Substitutions in a minibinder against an Exophiala SnoaL-like protein

The target was a SnoaL-like domain-containing protein from Exophiala.

Target sequence: MGNNTADTQWPLATVVSEDKKELLDRYFSLLDINEPTSGEKIAQLYTEDGWLLGPAGLVKGREAIKASREHAWVVIKKRTHKLIRVYAFDTEANDLLIIGNAVQGLANEKTVSGEWVARICFDKSSAGDVQLKSHQVWAVPMTQRGLEALQIYKDRH

Starting binder: NIMNEEEKEQFVEDMREIVKLEFDLENPDDRDIFDALMDVIKEAAKKNDDRGELLDIVKDLIQNLV

Modelled complex:
Amino acid sequence: MGNNTADTQWPLATVVSEDKKELLDRYFSLLDINEPTSGEKIAQLYTEDGWLLGPAGLVKGREAIKASREHAWVVIKKRTHKLIRVYAFDTEANDLLIIGNAVQGLANEKTVSGEWVARICFDKSSAGDVQLKSHQVWAVPMTQRGLEALQIYKDRH
Amino acid sequence: NIMNEEEKEQFVEDMREIVKLEFDLENPDDRDIFDALMDVIKEAAKKNDDRGELLDIVKDLIQNLV
């Protein structure tokens, strides 16, 4: 198991297959890597119609997911995700709830850390390869108040 | 949508009030993230006069805070 999942507590009663564990580790590893092609590699882990629901809202489809990474390293200069504990809703482990942590080095040279919760769903490609169907994260910002205010500002200007 | 310098200063202050709604500024970690984010927004506004483009950048910056 790679760095992002080395100490993960997996469900006891539901088997999460090795290919799903490897996909999760690769996905979060790519989120942590500041390289020019990481956005494309992240997008390719999703199904064609896959989606990410993050702090700024819904991002649907591979092109949008790739594009959403354009400013990934402007405020955040270093990023390390760790998956702490995984809960499976379903017996096939296609619908997971994950508690994790992130340590982030900021552009102002401060370091912060915090816990996040994610819901991740898998699907399979036509070739049978496991892919991300969806990823929803709850972290800072945790509310919709700022996004609503931003939309009101946009509508008025 | 092209802003003059006074409008850009007002844009940054408007973004400050909007963005702070997402943070608990009594929490030191939230304060550090908020400060870093606002520094970047201020610098972006120096380089871009288009209000709509700056709003898109602000949304992208927020999307990548995790």

All structures and binding effects described here were predicted by computation, and none was measured.

1. Modelling placed L21F+F23Q+L65A far below the starting design, which remained the template. Binder L21 had rested against target R145 and G146, and binder L65 had touched target V75 while hydrogen-bonding through its backbone to target Q104. Binder F23 had no consistent partner. The variant could not be positioned reliably, so the loss could not be traced to any one substitution.

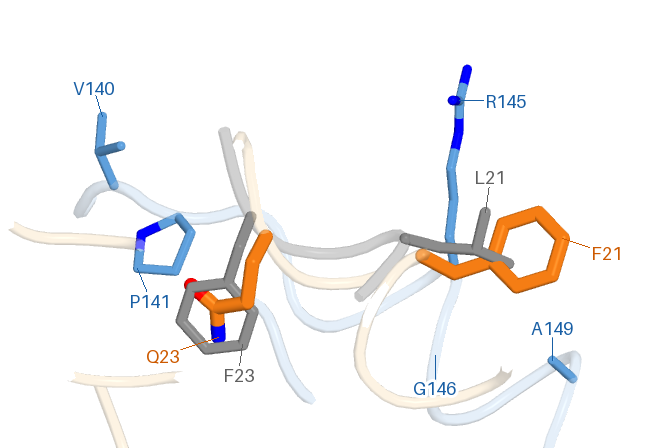
L21F and F23Q near target V140, P141, R145, G146 and A149, with old side chains gray, new ones orange and target residues blue. Throughout, dashed lines are the polar contacts of just the one model drawn; the text goes by what most predictions agree on, which may be fewer bonds.

2. Introduced into the binder, I18L+E22F+L55Y lowered the predicted affinity and was dropped. In helix 1, binder L18 kept target A149 and Y153 but lost G146 and L150. Binder F22 reached target L150 but gave up the glutamate's hydrogen bonds to the target backbone at G146 and L147. In helix 3, binder Y55 added a hydrogen bond to the backbone of target L150. The bulkier rings may have unsettled the fit along this target helix.

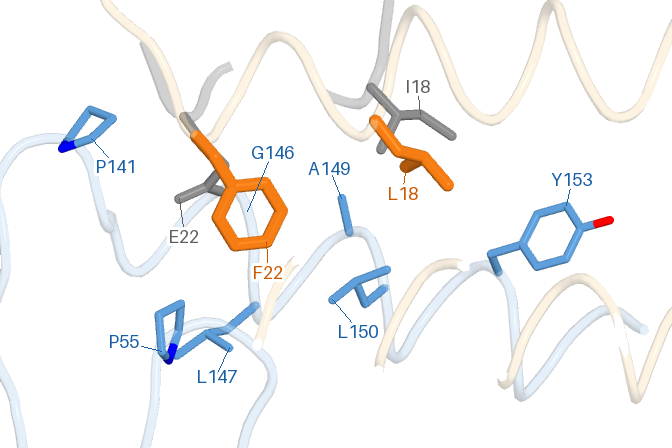
E22F and I18L beside target G146, L147, A149, L150 and Y153.

3. E22M+K59V was predicted to be a better binder and became the template. Binder M22 kept contact with target G146 without the glutamate's hydrogen bonds. Binder K59 had lain against target L150, whereas valine only grazed target A56, L150 and K154. Contacts at both positions thinned, so the benefit may have come from removing charges from a partly nonpolar surface. Elsewhere, binder I57 met target H71, and binder Q63 gained a hydrogen bond to the backbone of target G57.

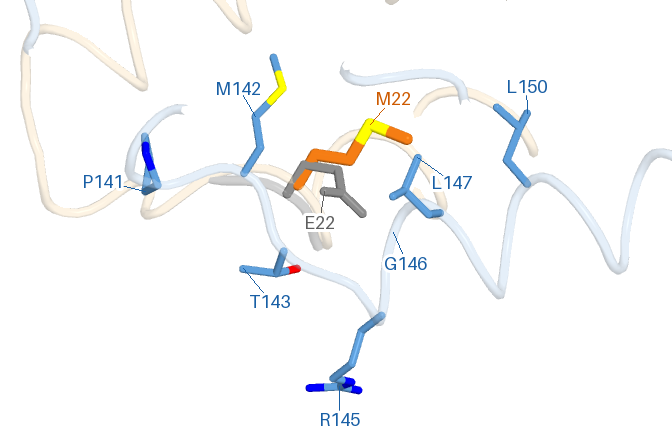
E22M among target P141, T143, R145, G146, L147 and L150.

4. For D24N+D30E, the prediction was a large setback, and the template stood. Binder D24, in the loop after helix 1, had only brushed target P141, while binder D30 in helix 2 sat against it. Both substitutions were conservative, yet no dependable binding arrangement emerged. Such modest contacts did not explain so large a loss.

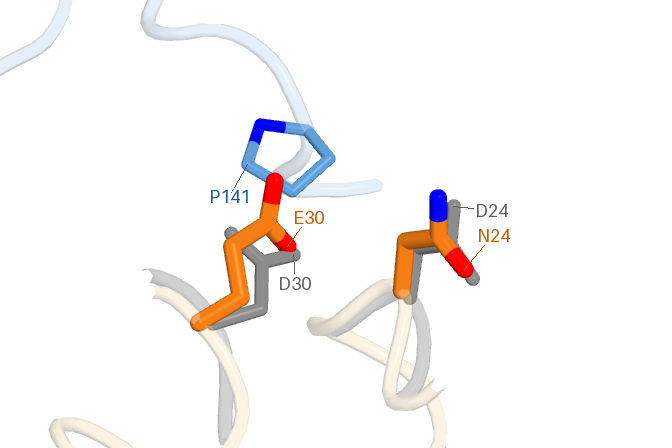
D30E and D24N near target P141, with the variant laid onto the earlier design's pose.

5. D30E+V40A+L61Y ranked above the template in predicted binding and replaced it. Binder E30 shifted from target P141 to V140, and binder A40 largely withdrew from target V74 and V75. Binder Y61 kept the leucine's hold on those valines and extended to target H71. Plausibly the smaller alanine made room for the ring, though the substitutions were not separated. Since D30E was tolerated here, D24N became the likelier cause of the preceding loss.

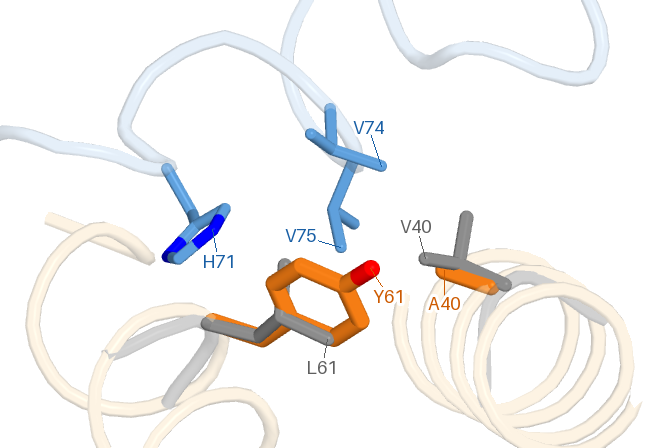
L61Y and V40A beside target H71, V74 and V75.

6. With N1S+K47E+L54A, the computed affinity improved, and all three substitutions were carried forward. These binder positions, at the N terminus and in helices 2 and 3, had no persistent contact with the target before or after. The interface therefore offered no explanation, although an effect on the binder's own fold or charge was possible.

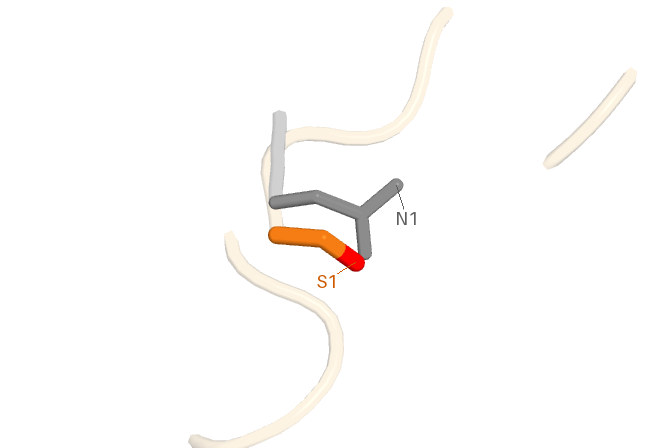
N1S, with no target residue close enough to be drawn.

7. L37D+Y61F+V66L was modelled as a much worse binder and was discarded. Binder L37 had leaned on target V75, which aspartate scarcely reached, and binder F61 lost the tyrosine's contact with target H71. At the C terminus, binder L66 added contact with target V137 and a backbone hydrogen bond to target H81. Those gains were evidently insufficient, perhaps because a charge had replaced a leucine facing a nonpolar patch.

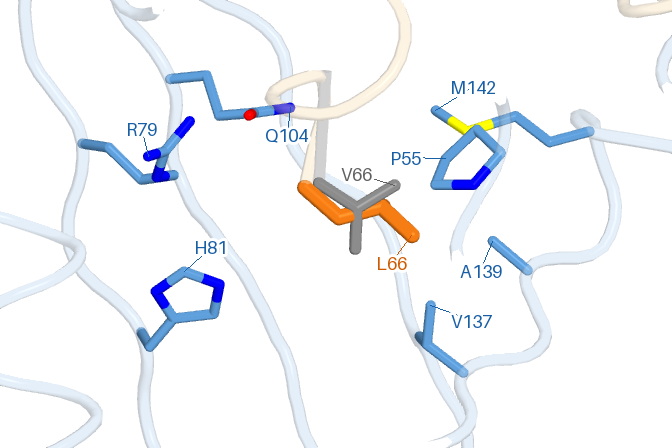
V66L among target P55, R79, H81, Q104, V137 and A139.

8. D29S+D35S amounted to a predicted setback, leaving the template unchanged. In helix 2, binder S29 still touched target V112, and binder S35 stayed at the fringe of target N108. The differences lay elsewhere: binder D32 lost its salt bridge to target K110, and binder Q63 its hydrogen bond to target G57. Replacing the aspartates may have weakened the attraction to that lysine or loosened the helix.

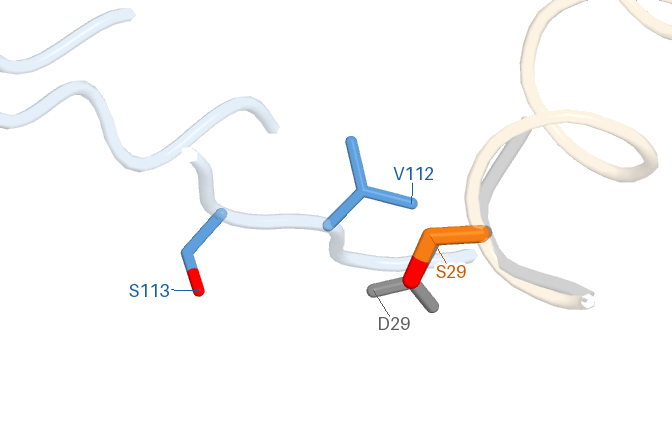
D29S beside target V112 and S113.

9. The calculations put L37Q+R51H+V66E far below the template, and it was set aside. Binder Q37 retained little contact with target V75, while binder H51 preserved the arginine's hydrogen bond to target Y153. Binder E66 gained a backbone hydrogen bond to target R79 but left target P55 and A139, and neighbouring binder L65 lost target V75 and I76. Polar side chains at binder positions 37 and 66 seemed poor replacements for nonpolar ones.

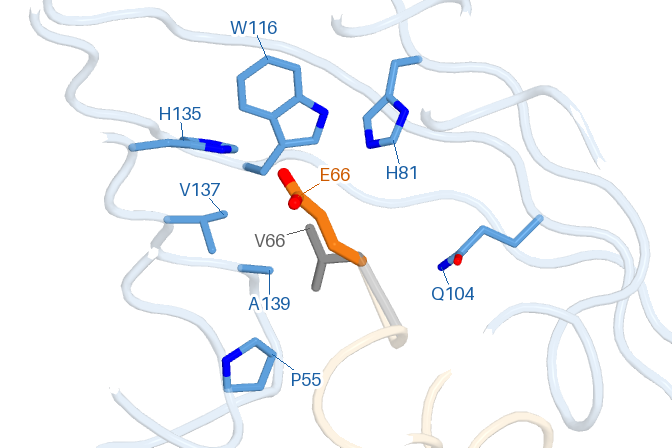
V66E among target P55, Q104, W116, V137 and A139.

10. Introducing I33D+L37V sharply reduced the expected affinity, and neither substitution was kept. Binder I33 had covered target L106 and V112, but aspartate held only V112. Binder V37 left target V75 and merely skimmed L106 and V112. Binder F23 and E30 also lost target P141 and V140, respectively, suggesting that the binder had shifted. Even a nonpolar residue at binder position 37 might need leucine's reach, though the new charge could also have been responsible.

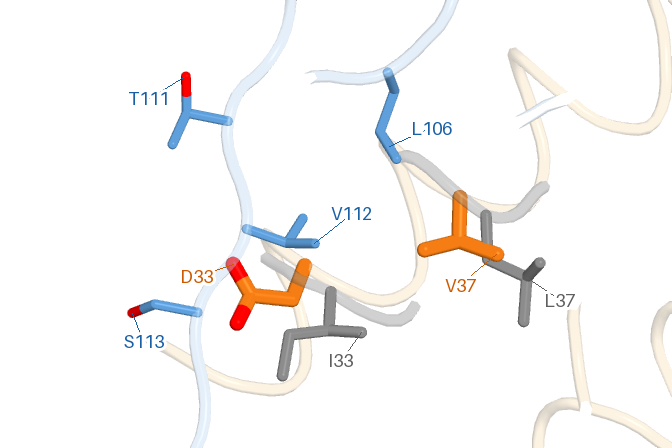
I33D and L37V near target L106, T111, V112 and S113, with the old binder laid onto the new pose.

11. I33R+I57V+Q63Y was predicted to bind far less well and was rejected. Binder R33 kept target L106 and V112 and hydrogen-bonded to target Q104, but brought a charge to a largely hydrophobic spot. The shorter binder V57 nearly lost target H71. Binder Y63 reached target L52 and S68 but forfeited the glutamine's hydrogen bonds to the target backbone at A56 and G57, probably a costly exchange.

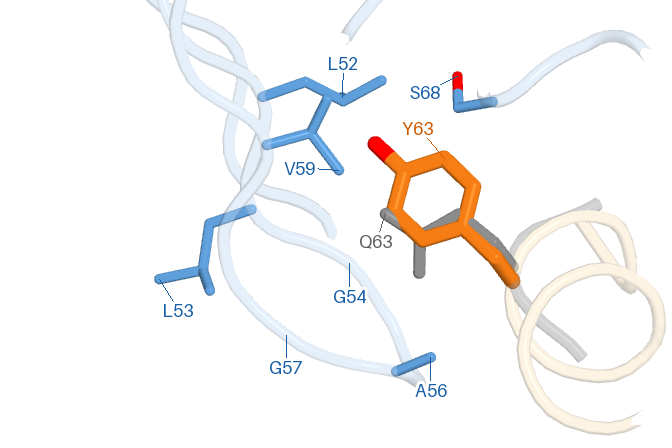
Q63Y among target L52, G54, A56, G57, V59 and S68.

12. The computed result for D29Y+D32Q+A40R was a major setback, so the template was retained. None of the new helix 2 residues held a lasting contact with the target. Binder position 29 lost target V112, and position 32 lost both its salt bridge to target K110 and its backbone hydrogen bond to target N108. Arginine at binder position 40 lost even the alanine's light touch on target V74 and V75. This face of the helix appeared to have disengaged.

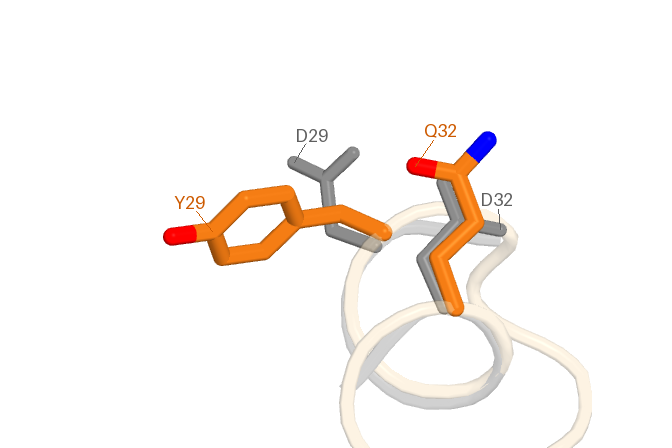
D32Q and D29Y, with the old binder laid onto the new pose and no target residue close enough to be drawn.

13. Modelled against the target, L21F+D60L+V66T fell below the template and went no further. Binder F21 gained target A149 but lost a backbone hydrogen bond to target T143, while binder L60 added contact with target E70. Binder T66 exchanged its contact with target A139 for a backbone hydrogen bond to target R79, and binder L65 again lost target V75 and I76. A less snug C terminus may have contributed.

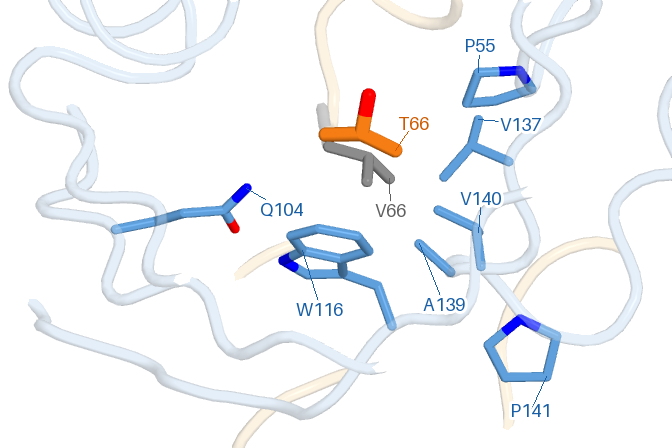
V66T among target P55, Q104, W116, V137 and A139.

14. M15F+I33W+A40N left the predicted affinity about the same and was not adopted. Binder F15 added target L150, and binder N40 settled against target V74 and V75. Binder W33 kept target L106 and V112 while spreading onto Q104, V140 and P141, so there was apparently room for a large ring. Broader contact brought no net benefit, however, possibly because binder L65 lost target V75 and I76.

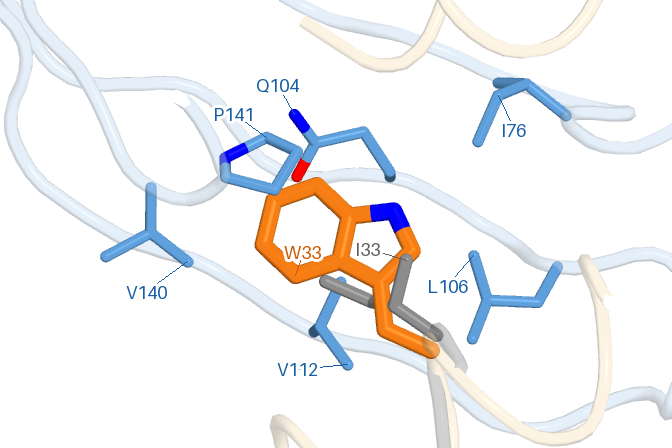
I33W among target Q104, L106, V112, V140 and P141.

15. D35E+I62L made a worse binder in the prediction, and the template stayed. Binder position 35 lost only a marginal contact with target N108. Binder I62 had sat against target P55 and A56, which leucine met only loosely, suggesting that isoleucine's branching suited this loop better. Binder D60 also came close to target E70, a potentially repulsive pairing.

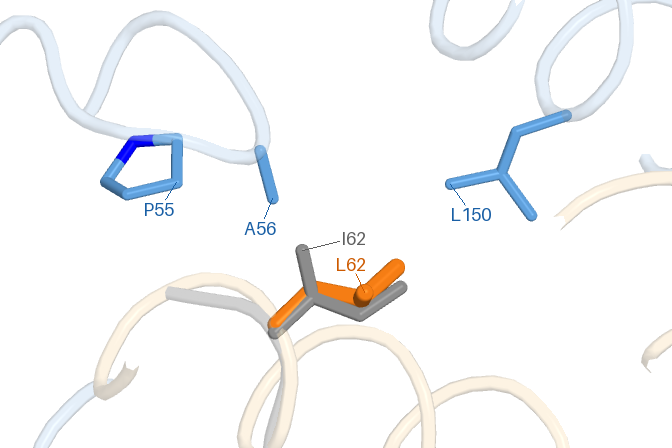
I62L beside target P55, A56 and L150.

16. On balance, M22Q+F23M+Q63M was a computed setback and was not retained. Binder Q22 gained a hydrogen bond to the backbone of target P55 but lost target P141, and binder M23 lost the phenylalanine's contact with target V140. Binder M63 reached target L52 but, like tyrosine earlier, lacked the hydrogen bonds to target A56 and G57. That exposed target backbone seemed to need a polar partner of glutamine's shape.

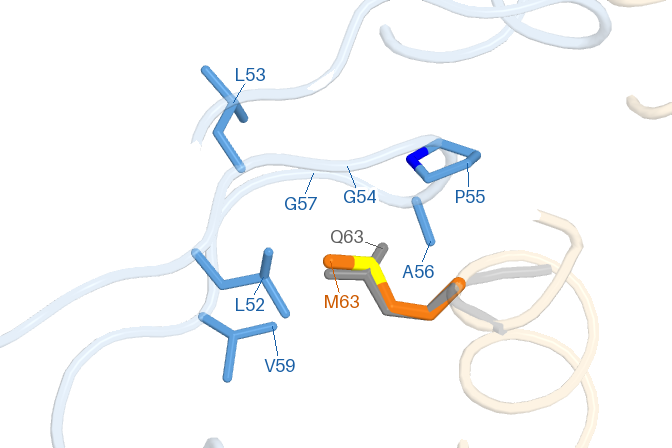
Q63M among target L52, G54, P55, A56, G57 and V59.

17. Predicted binding for L21G+P28E+V59K came out below the template, which was kept. Binder G21 lost target R145 and the backbone hydrogen bond to target T143, and glycine may also have destabilized helix 1. Binder position 28 stayed clear of the target. The restored binder K59 lay near target K154, a pairing of like charges that could also help explain the earlier gain with E22M+K59V.

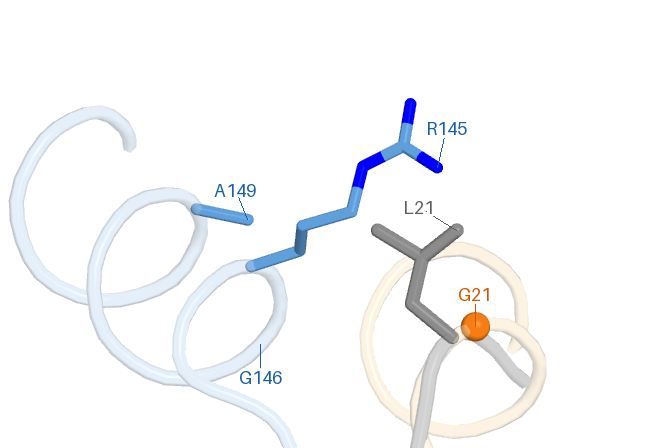
L21G near target R145, G146 and A149.

18. Placed in the binder, I33M+L55K+I57R roughly conserved the modelled affinity and did not displace the template. Binder M33 made only light contact around target L106 and V112. Binder K55 still lay along target Y153 and K154, presumably through its aliphatic stem, and binder R57 added a hydrogen bond to target H71. These positions may have been permissive, or gains and losses may have cancelled.

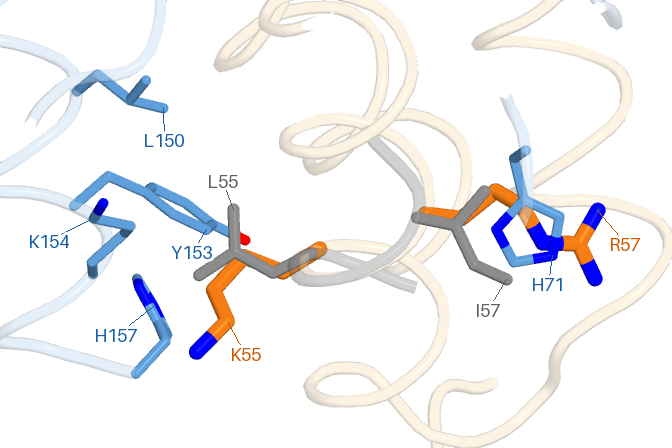
L55K and I57R near target H71, L150, Y153, K154 and H157.

The best design overall was variant 6, which carried N1S+E22M+D30E+V40A+K47E+L54A+K59V+L61Y. It was predicted to bind far better than the starting design, with a confidently modelled interface.

Final binder: SIMNEEEKEQFVEDMREIVKLMFDLENPDERDIFDALMDAIKEAAKENDDRGEALDIVVDYIQNLV

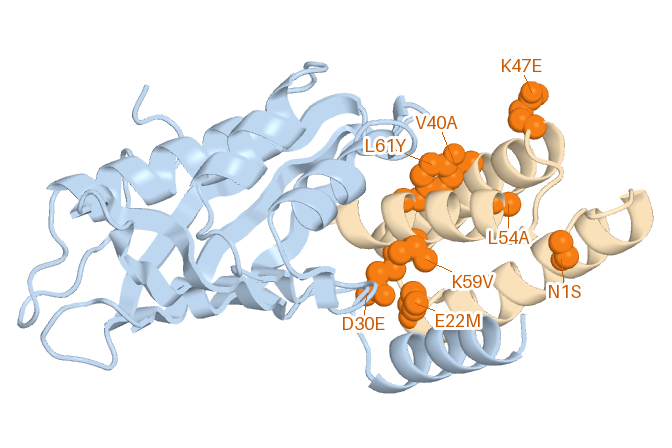
The whole final complex, with the target pale blue, the binder pale orange and side chains that differ from the start as orange spheres.

Because substitutions came in groups, preferences at single positions remained inferences. Along the target helix from R145 to Y153, the predictions favored a mostly nonpolar face, supplied by binder F11, M15, I18, L21 and M22, with binder R51 hydrogen-bonding to target Y153. They favored binder F23 against target V140 and P141, aspartate at binder position 24, and valine rather than lysine at binder position 59, near target K154.

In helix 2, the predictions favored an acidic binder D32 opposite target K110, with D29 left in place. Binder position 33 suited a hydrophobic residue over target L106 and V112: variants with tryptophan or methionine held level, whereas those with a charge fell sharply. Every variant that replaced binder L37, opposite target V75, was predicted to be far worse.

Toward the C terminus, the predictions favored binder Y61, accompanied by A40, across target H71, V74 and V75, and binder I62 against target P55 and A56. Binder Q63 supplied hydrogen bonds to the target backbone at A56 and G57, binder N64 bonded to target S68, R69 and R79, and binder L65 and V66 provided nonpolar contacts. The changes to avoid were adding charge at the hydrophobic patches, removing the salt bridge, and trading the Q63 hydrogen bonds for bulk.